# Design review: an antibody Fv against an HPt domain-containing protein

The target was an HPt domain-containing protein from Parvularculaceae.

Target sequence: MALIDVHHLNQYVAGDRALRDEILAIYEQQVETWAEVLNPMANDTAWRDAAHALKGASRGVGAWEIGQICEEAEGMIGPEASLDDRADALNRLRDVVRATINEVRRLRQS

Starting Fv, with heavy (HC) and light (LC) chains each numbered sequentially: VH: EVQLVESGGGLVQPGGSLRLSCAASGFPISVLNMSWVRQAPGKGLEWVSVIFNDGSTNYADSVKGRFTISRHNSKNTLYLQMNSLRAEDTAVYYCARDIWGNFVWGQGTTVTVSS VL: DIVMTQSPSFLSASVGDRVTITCRASQGVYPMVAWYQQKPGKAPKLLIYAAKNLKSGVPSRFSGSGSGTEFTLTISSLQPEDFATYYCQQTFDTSRLTFGQGTKLEIK

Predicted starting complex, target first:
Amino acid sequence: MALIDVHHLNQYVAGDRALRDEILAIYEQQVETWAEVLNPMANDTAWRDAAHALKGASRGVGAWEIGQICEEAEGMIGPEASLDDRADALNRLRDVVRATINEVRRLRQS
Amino acid sequence: EVQLVESGGGLVQPGGSLRLSCAASGFPISVLNMSWVRQAPGKGLEWVSVIFNDGSTNYADSVKGRFTISRHNSKNTLYLQMNSLRAEDTAVYYCARDIWGNFVWGQGTTVTVSS
Amino acid sequence: DIVMTQSPSFLSASVGDRVTITCRASQGVYPMVAWYQQKPGKAPKLLIYAAKNLKSGVPSRFSGSGSGTEFTLTISSLQPEDFATYYCQQTFDTSRLTFGQGTKLEIK
Repeated sequence: MALIDVHHLNQYVAGDRALRDEILAIYEQQVETWAEVLNPMANDTAWRDAAHALKGASRGVGAWEIGQICEEAEGMIGPEASLDDRADALNRLRDVVRATINEVRRLRQS
Repeated sequence: EVQLVESGGGLVQPGGSLRLSCAASGFPISVLNMSWVRQAPGKGLEWVSVIFNDGSTNYADSVKGRFTISRHNSKNTLYLQMNSLRAEDTAVYYCARDIWGNFVWGQGTTVTVSS
Repeated sequence: DIVMTQSPSFLSASVGDRVTITCRASQGVYPMVAWYQQKPGKAPKLLIYAAKNLKSGVPSRFSGSGSGTEFTLTISSLQPEDFATYYCQQTFDTSRLTFGQGTKLEIK
């Protein structure tokens, strides 16, 4: 699975390199921020809202795997949700986020 | 080049309706979030509504139930239907390309609600 | 809603001055703040996103800083074309965006 679906992103920007780079620059800040905000110890509203925000941003640029992990994380609320489930989701997310940020930077340079 | 051109503003009586249009060029509106923001005479900026790329919407409390944001993807046009207008709705209305709150703005269209 | 409070509301300065405008959020918004410039009769223009990142084409005399609840916009050497109203905006809650009340910067 590609870290960023470039076909989706290219449709987004209609081939405009400057727009693509603008969107990717903003996405880099989005993903860094929301990954920092996700905290397994947070209340349900804070956890859900952070996962939801990162999901939306990621699906916008074609970062489908981050979007999927965040969809799973978004549901980890209520009396049955556990710290372990949230920590596991965050661990999976961290690896993909780091790789995705590197890919965003590479795309902006190419 | 990104361009946003609003139209449909004018003078309307309280309780009346107007439909604002925003013709976009340089990007497809269907893939980005789009927002409306207004600025009353001599006042600051007030966010009004967003339509997300997935089609879901949200509204400021001051307009909820009276205003409807929509889009026509093949015309690349954003709309704001404004019903039950009040004097406090008097403003310049801007449409905006919304990349997670980072806006590119149109030039605005003026709505005046007055008896 | 997240309240954004700017200070000062009004600032008078001379060409060449260093100018700082402050924006405070009613809750933590991390670096998710944008800054806009608006000249009379014109639409706002994005200057800075995510607190510190200059939009392409914005002069390097503009800079931003901050995280959490306090943010600043700085103009290092004021030029005649910089006289405008400046707005901060939180971009943390993208479903309910909010703006500061604005800072009007005038020539002394």

Every structure and binding outcome described here was predicted by computation, not measured.

## Trial 1: HC Trp100

HC tryptophan 100, which lay against target Ile26, Tyr27, Gln30, Ala57 and Val61 from CDR-H3, was changed to phenylalanine. The variant ranked worse than the starting design. It could not be placed reliably on the target, suggesting that the smaller ring filled this largely hydrophobic site less well.

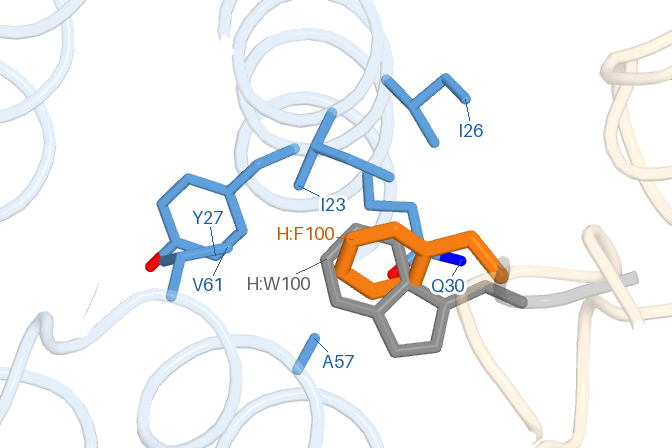
HC tryptophan 100 to phenylalanine near target Ile26, Tyr27, Gln30, Ala57 and Val61, with the old side chain gray, the new one orange and target residues blue. Each close-up shows one of several predicted models, with close polar atoms joined by dashes; the text follows the consensus of the predictions, so the two can differ.

## Trial 2: HC Asn102

The next replacement was HC asparagine 102 to alanine, at a CDR-H3 position touching target Ile26. Predicted affinity decreased sharply. No dependable binding arrangement emerged. The small contact hardly explained so large a loss, and the asparagine may also have supported the loop's shape.

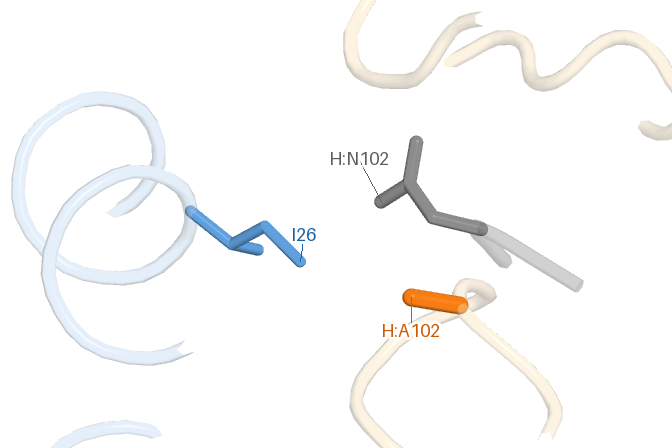
HC asparagine 102 to alanine beside target Ile26.

## Trial 3: HC Arg97 and LC Asn53

This trial combined HC arginine 97 to phenylalanine in CDR-H3 with LC asparagine 53 to tryptophan in CDR-L2. The arginine had formed a salt bridge with target Glu22, while the asparagine only grazed target Gln29.

The pair ranked far better and became the running best. HC Phe97 gave up the salt bridge to rest against target Leu19 and Ile23, and LC Trp53 both covered and hydrogen-bonded to target Gln29. The HC N-terminus reached target Asp16 and Leu19, while HC Val31 lost its backbone hydrogen bond to target Tyr12. Burying more surface under aromatic rings plausibly helped, but neither replacement was tested alone.

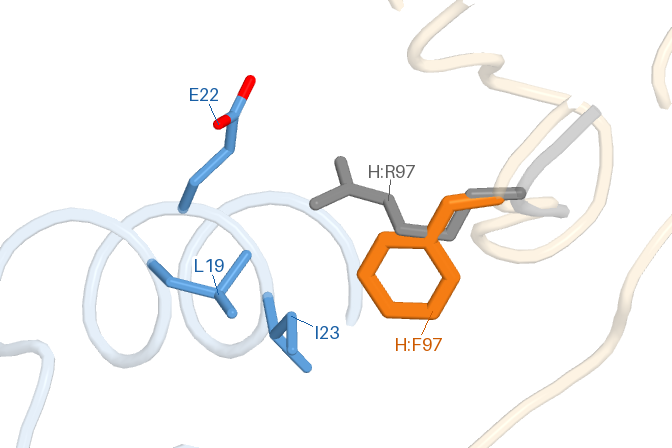
HC arginine 97 to phenylalanine with target Leu19, Glu22 and Ile23.

## Trial 4: HC Trp100

HC tryptophan 100 to phenylalanine was tried again on the new running best, where the tryptophan had the same neighbors as before. By the model, the variant was less likely to bind. HC Phe100 stayed in the site, adding target Ile23 and a backbone hydrogen bond to target Gln30, but no longer reached target Val61. LC Trp53 also lost its hydrogen bond. The larger indole ring apparently spanned the site better.

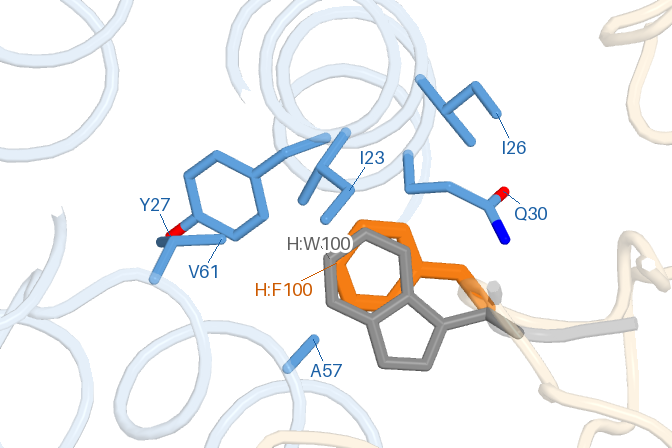
HC tryptophan 100 to phenylalanine among target Ile23, Ile26, Tyr27, Gln30, Ala57 and Val61.

## Trial 5: HC Phe27 and Leu32

In CDR-H1, HC phenylalanine 27 to tyrosine accompanied HC leucine 32 to valine. The phenylalanine had brushed target Tyr12 and Leu19, and the leucine had met target Ile23 and Gly60.

The design ranked far worse. HC Tyr27 engaged target Tyr12, Leu19, Arg20 and Ile23, but HC Val32 fell short of target Gly60, and HC Glu1 lost its backbone hydrogen bond to target Asp16. Either replacement might have disturbed the loop, as the contacts did not explain the size of the drop.

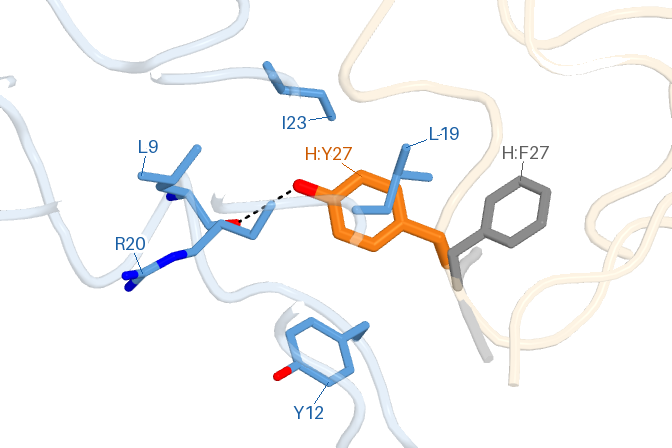
HC phenylalanine 27 to tyrosine near target Tyr12, Leu19, Arg20 and Ile23.

## Trial 6: LC Phe92

LC phenylalanine 92 to glutamine altered a CDR-L3 residue that sat against target Trp34. Predicted affinity decreased. The glutamine touched target Val37 instead, and HC Trp100 picked up contact with target Trp34. A flexible polar side chain was probably a poorer partner than an aromatic ring for this hydrophobic patch.

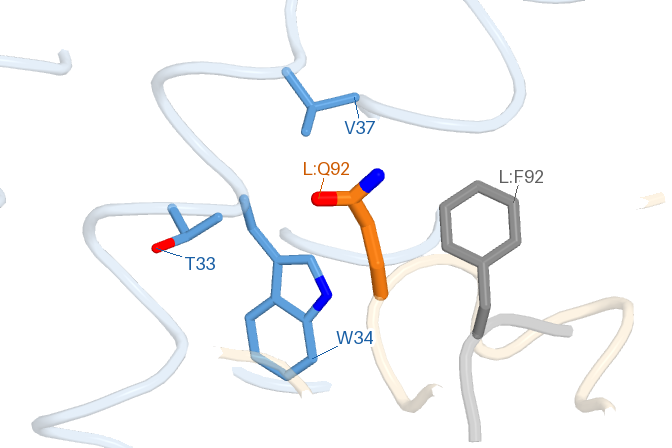
LC phenylalanine 92 to glutamine with target Thr33, Trp34 and Val37.

## Trial 7: LC Lys55

In CDR-L2, the replacement was LC lysine 55 to valine. The lysine had lain along target Glu22 and formed a salt bridge with it. The result ranked worse than the running best. Valine scarcely reached the glutamate, and with HC Arg97 already gone, leaving that negative charge unpaired was the likely cost.

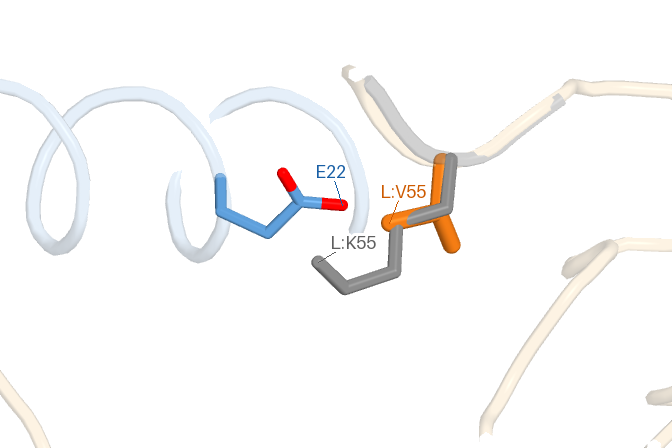
LC lysine 55 to valine opposite target Glu22.

## Trial 8: HC Ile99

HC isoleucine 99 to glutamate changed the CDR-H3 residue resting on target Ile23 and Ile26. The model judged this design far less likely to bind. Its position on the target was uncertain. Burying a carboxylate against isoleucines would strip away its water without offering a polar partner, which probably explained the loss.

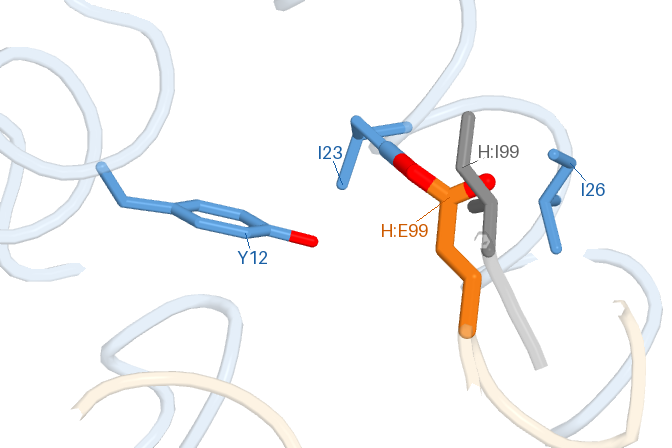
HC isoleucine 99 to glutamate near target Tyr12, Ile23 and Ile26.

## Trial 9: LC Pro31 and Met32

LC proline 31 to phenylalanine and LC methionine 32 to glutamate were made together in CDR-L1. The proline had skimmed target Thr33, while the methionine contacted target Gln30 and Thr33.

Predicted affinity fell. LC Phe31 lay against target Thr33 and Trp34, and LC Glu32 hydrogen-bonded to target Gln30 and Trp34. However, HC Trp100 lost contact with target Gln30, and HC Asn102 with target Ile26. The new interactions may have come at the expense of CDR-H3's fit, though responsibility could not be assigned to either replacement.

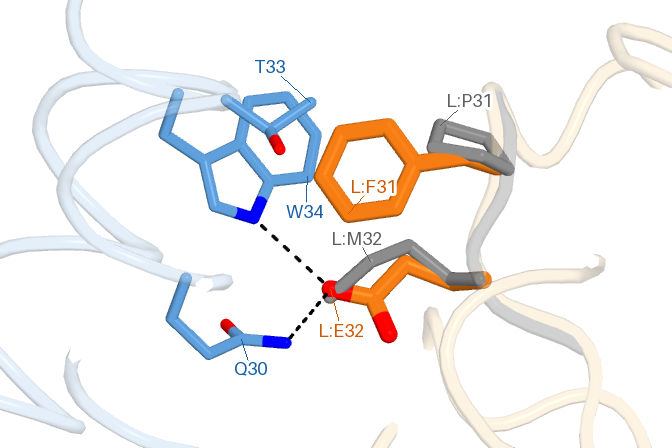
LC methionine 32 to glutamate and proline 31 to phenylalanine near target Gln30, Thr33 and Trp34, with the old binder laid onto the new pose.

## Trial 10: HC Asn102 and LC Tyr49

HC asparagine 102 to arginine was paired with LC tyrosine 49 to isoleucine. Both original residues touched target Ile26, and the framework tyrosine also covered target Ala25 and Gln29. The combination ranked far worse. No trustworthy complex was predicted. Crowding by the arginine, loss of the flat ring, or both could have upset the fit around target Ile26.

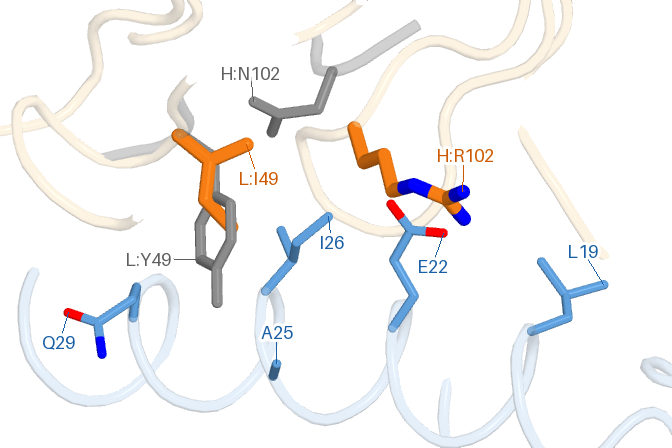
LC tyrosine 49 to isoleucine and HC asparagine 102 to arginine near target Glu22, Ala25, Ile26 and Gln29, with the variant laid onto the earlier design's pose.

## Trial 11: HC Leu32

HC leucine 32 to phenylalanine enlarged the CDR-H1 side chain facing target Ile23 and Gly60. By the model, binding became less likely. The ring kept both neighbors and added target Tyr12, but HC Asn102 parted from target Ile26. The extra bulk may have shifted nearby packing. With the valine of trial 5, this hinted that leucine was about the size that fitted.

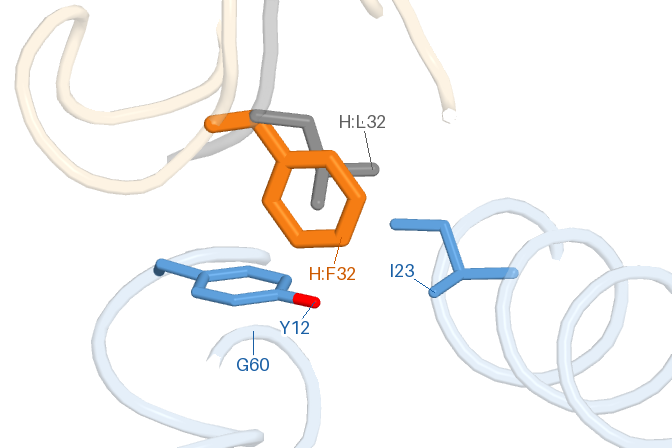
HC leucine 32 to phenylalanine with target Tyr12, Ile23 and Gly60.

## Trial 12: HC Trp100

HC tryptophan 100 to threonine revisited the site lined by target Ile26, Tyr27, Gln30, Ala57 and Val61. There was a large decrease in predicted affinity. The Fv found no convincing placement. A small polar side chain presumably left much of the site empty, consistent with the milder losses from phenylalanine.

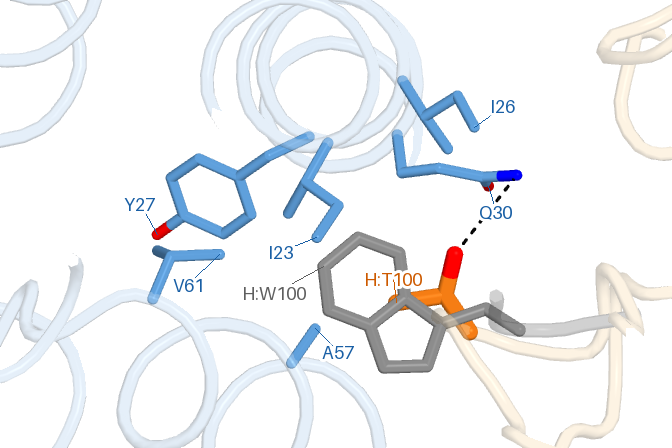
HC tryptophan 100 to threonine among target Ile23, Ile26, Tyr27, Gln30, Ala57 and Val61.

## Trial 13: LC Met32 and Ala50

This trial joined LC methionine 32 to histidine with LC alanine 50 to threonine. The methionine had touched target Gln30 and Thr33, and the CDR-L2 alanine had touched target Gln29.

The variant ranked far below the running best. LC His32 hydrogen-bonded to target Thr33 and LC Thr50 stayed against target Gln29, but LC Tyr30 lost target Thr33 and Val37, and LC Tyr49 lost target Gln29. One or both of the more polar side chains may have displaced these tyrosines.

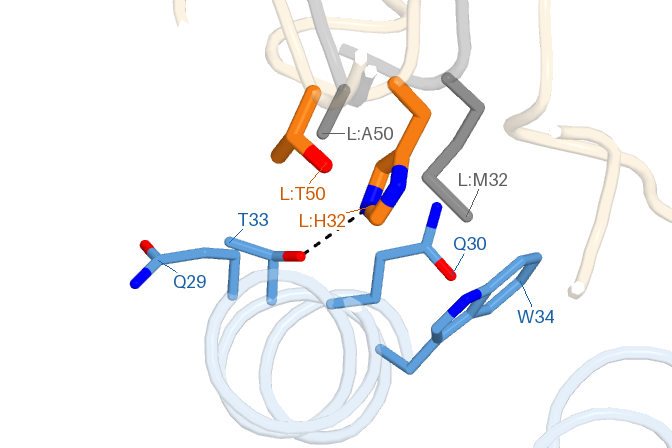
LC methionine 32 to histidine and alanine 50 to threonine near target Gln29, Gln30, Thr33 and Trp34.

## Trial 14: LC Tyr49

LC tyrosine 49 to leucine was tested alone, at the framework position covering target Ala25, Ile26 and Gln29. The design was far less likely to bind, by the model. As with the isoleucine variant of trial 10, the binding arrangement was unresolved. Hydrophobicity alone seemed insufficient here, so tyrosine's flat shape or hydroxyl probably mattered.

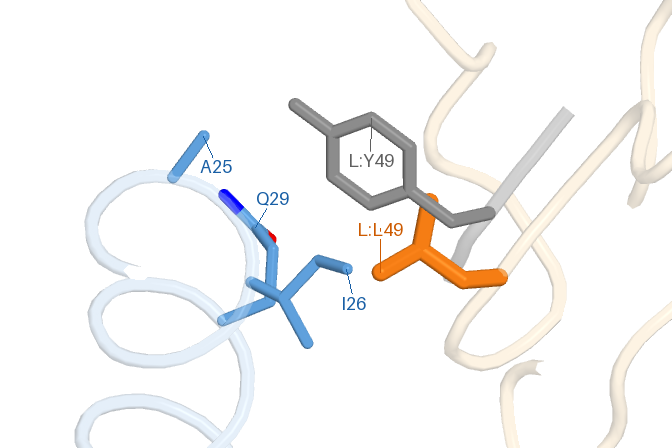
LC tyrosine 49 to leucine facing target Ala25, Ile26 and Gln29.

## Trial 15: HC Val31

HC valine 31 to tryptophan enlarged a CDR-H1 residue that had leaned on target Tyr12. Predicted affinity increased, and this design became the running best. The tryptophan spread across target Tyr12, Val13, Leu19, Ile23 and Gly60, and hydrogen-bonded to the glycine's backbone. HC Leu32 gave up target Ile23. The indole apparently filled a hydrophobic hollow beyond valine's reach while finding a partner for its NH.

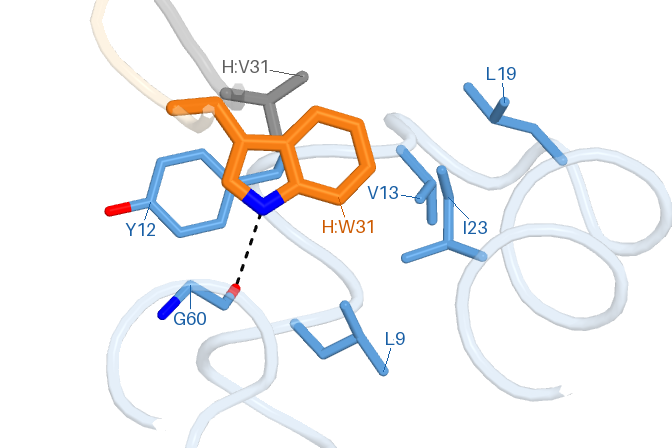
HC valine 31 to tryptophan among target Leu9, Tyr12, Val13, Leu19, Ile23 and Gly60.

## Trial 16: HC Asp54 and LC Tyr49

HC aspartate 54 to serine in CDR-H2 came with LC tyrosine 49 to aspartate. The original aspartate had hydrogen-bonded to target His52, and the tyrosine had rested on target Ala25 and Ile26.

This pair ranked far worse. The Fv shifted, HC Ser54 made no lasting target contact, and LC Asp49 only grazed target Ile26 and Gln29. Losing the tyrosine could have been enough, judging from trial 14, but the serine's share remained unknown.

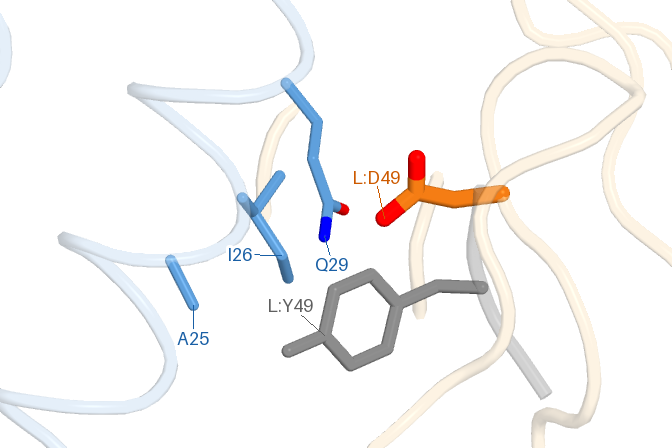
LC tyrosine 49 to aspartate near target Ala25, Ile26 and Gln29.

## Trial 17: LC Pro31

LC proline 31 to valine changed a CDR-L1 residue that now sat against target Thr33. The variant ranked better and was carried forward as the running best. Valine itself made little contact, but LC Tyr30 gained target Val37 and LC Met32 gained target Trp34, while some HC contacts around target His52 and Gly56 disappeared. A compact residue without proline's backbone constraint may have let its neighbors settle, although the contacts gave no clear explanation.

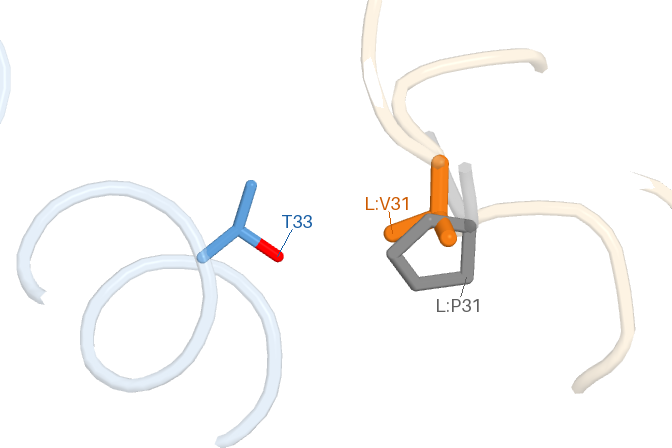
LC proline 31 to valine beside target Thr33.

## Trial 18: LC Tyr30 and Ala50

LC tyrosine 30 to isoleucine was combined with LC alanine 50 to leucine. The CDR-L1 tyrosine had spanned target Thr33, Glu36 and Val37, and the alanine met target Gln29.

Predicted affinity decreased relative to the running best. LC Ile30 touched target Trp34 and Val37, LC Leu50 extended to target Gln30, and LC Tyr49 lost target Ala25. The isoleucine's shorter reach or crowding by the leucine might have been responsible.

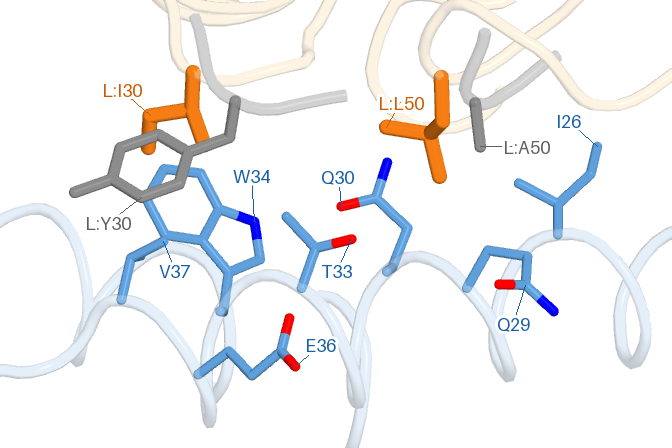
LC tyrosine 30 to isoleucine and alanine 50 to leucine near target Gln29, Gln30, Thr33, Trp34, Glu36 and Val37.

## The final design

The overall best came from trial 17 and carried HC Trp31, HC Phe97, LC Val31 and LC Trp53. It ranked far better than the start, with a confidently predicted interface.

Final sequence: VH: EVQLVESGGGLVQPGGSLRLSCAASGFPISWLNMSWVRQAPGKGLEWVSVIFNDGSTNYADSVKGRFTISRHNSKNTLYLQMNSLRAEDTAVYYCAFDIWGNFVWGQGTTVTVSS VL: DIVMTQSPSFLSASVGDRVTITCRASQGVYVMVAWYQQKPGKAPKLLIYAAKWLKSGVPSRFSGSGSGTEFTLTISSLQPEDFATYYCQQTFDTSRLTFGQGTKLEIK

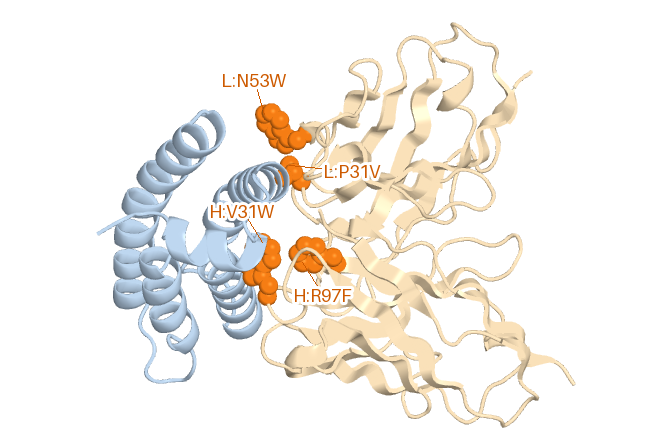
The final complex, with the target pale blue, the binder pale orange and side chains that differ from the start as orange spheres.

## What the target wants from a binder

The predictions favored broad hydrophobic coverage of the target's helices. HC Trp100 filled the site between target Ile26, Tyr27, Gln30, Ala57 and Val61, with nonpolar HC Ile99 on target Ile23 and Ile26. HC Trp31 ended up covering target Leu9, Tyr12, Val13 and Ile23 while hydrogen-bonding to the backbone of target Gly60.

Along the LC side, the model preferred tyrosine at LC 49 over target Ala25, Ile26 and Gln29, phenylalanine at LC 92 against target Trp34, and positively charged lysine at LC 55 for target Glu22. It also favored retaining HC Asn102 and Leu32 and placing a compact valine at LC 31. HC Phe97 and LC Trp53 were supported only as a pair, and the case for keeping LC Tyr30, Met32 and Ala50 likewise rested on combined replacements.

The predictions argued against shrinking HC Trp100, removing the ring at LC 49, putting an acid at HC 99, or leaving target Glu22 unpaired. Extra contacts and hydrogen bonds tended not to improve predicted binding when neighboring residues lost their packing around target Ile26, Gln29 and Gln30.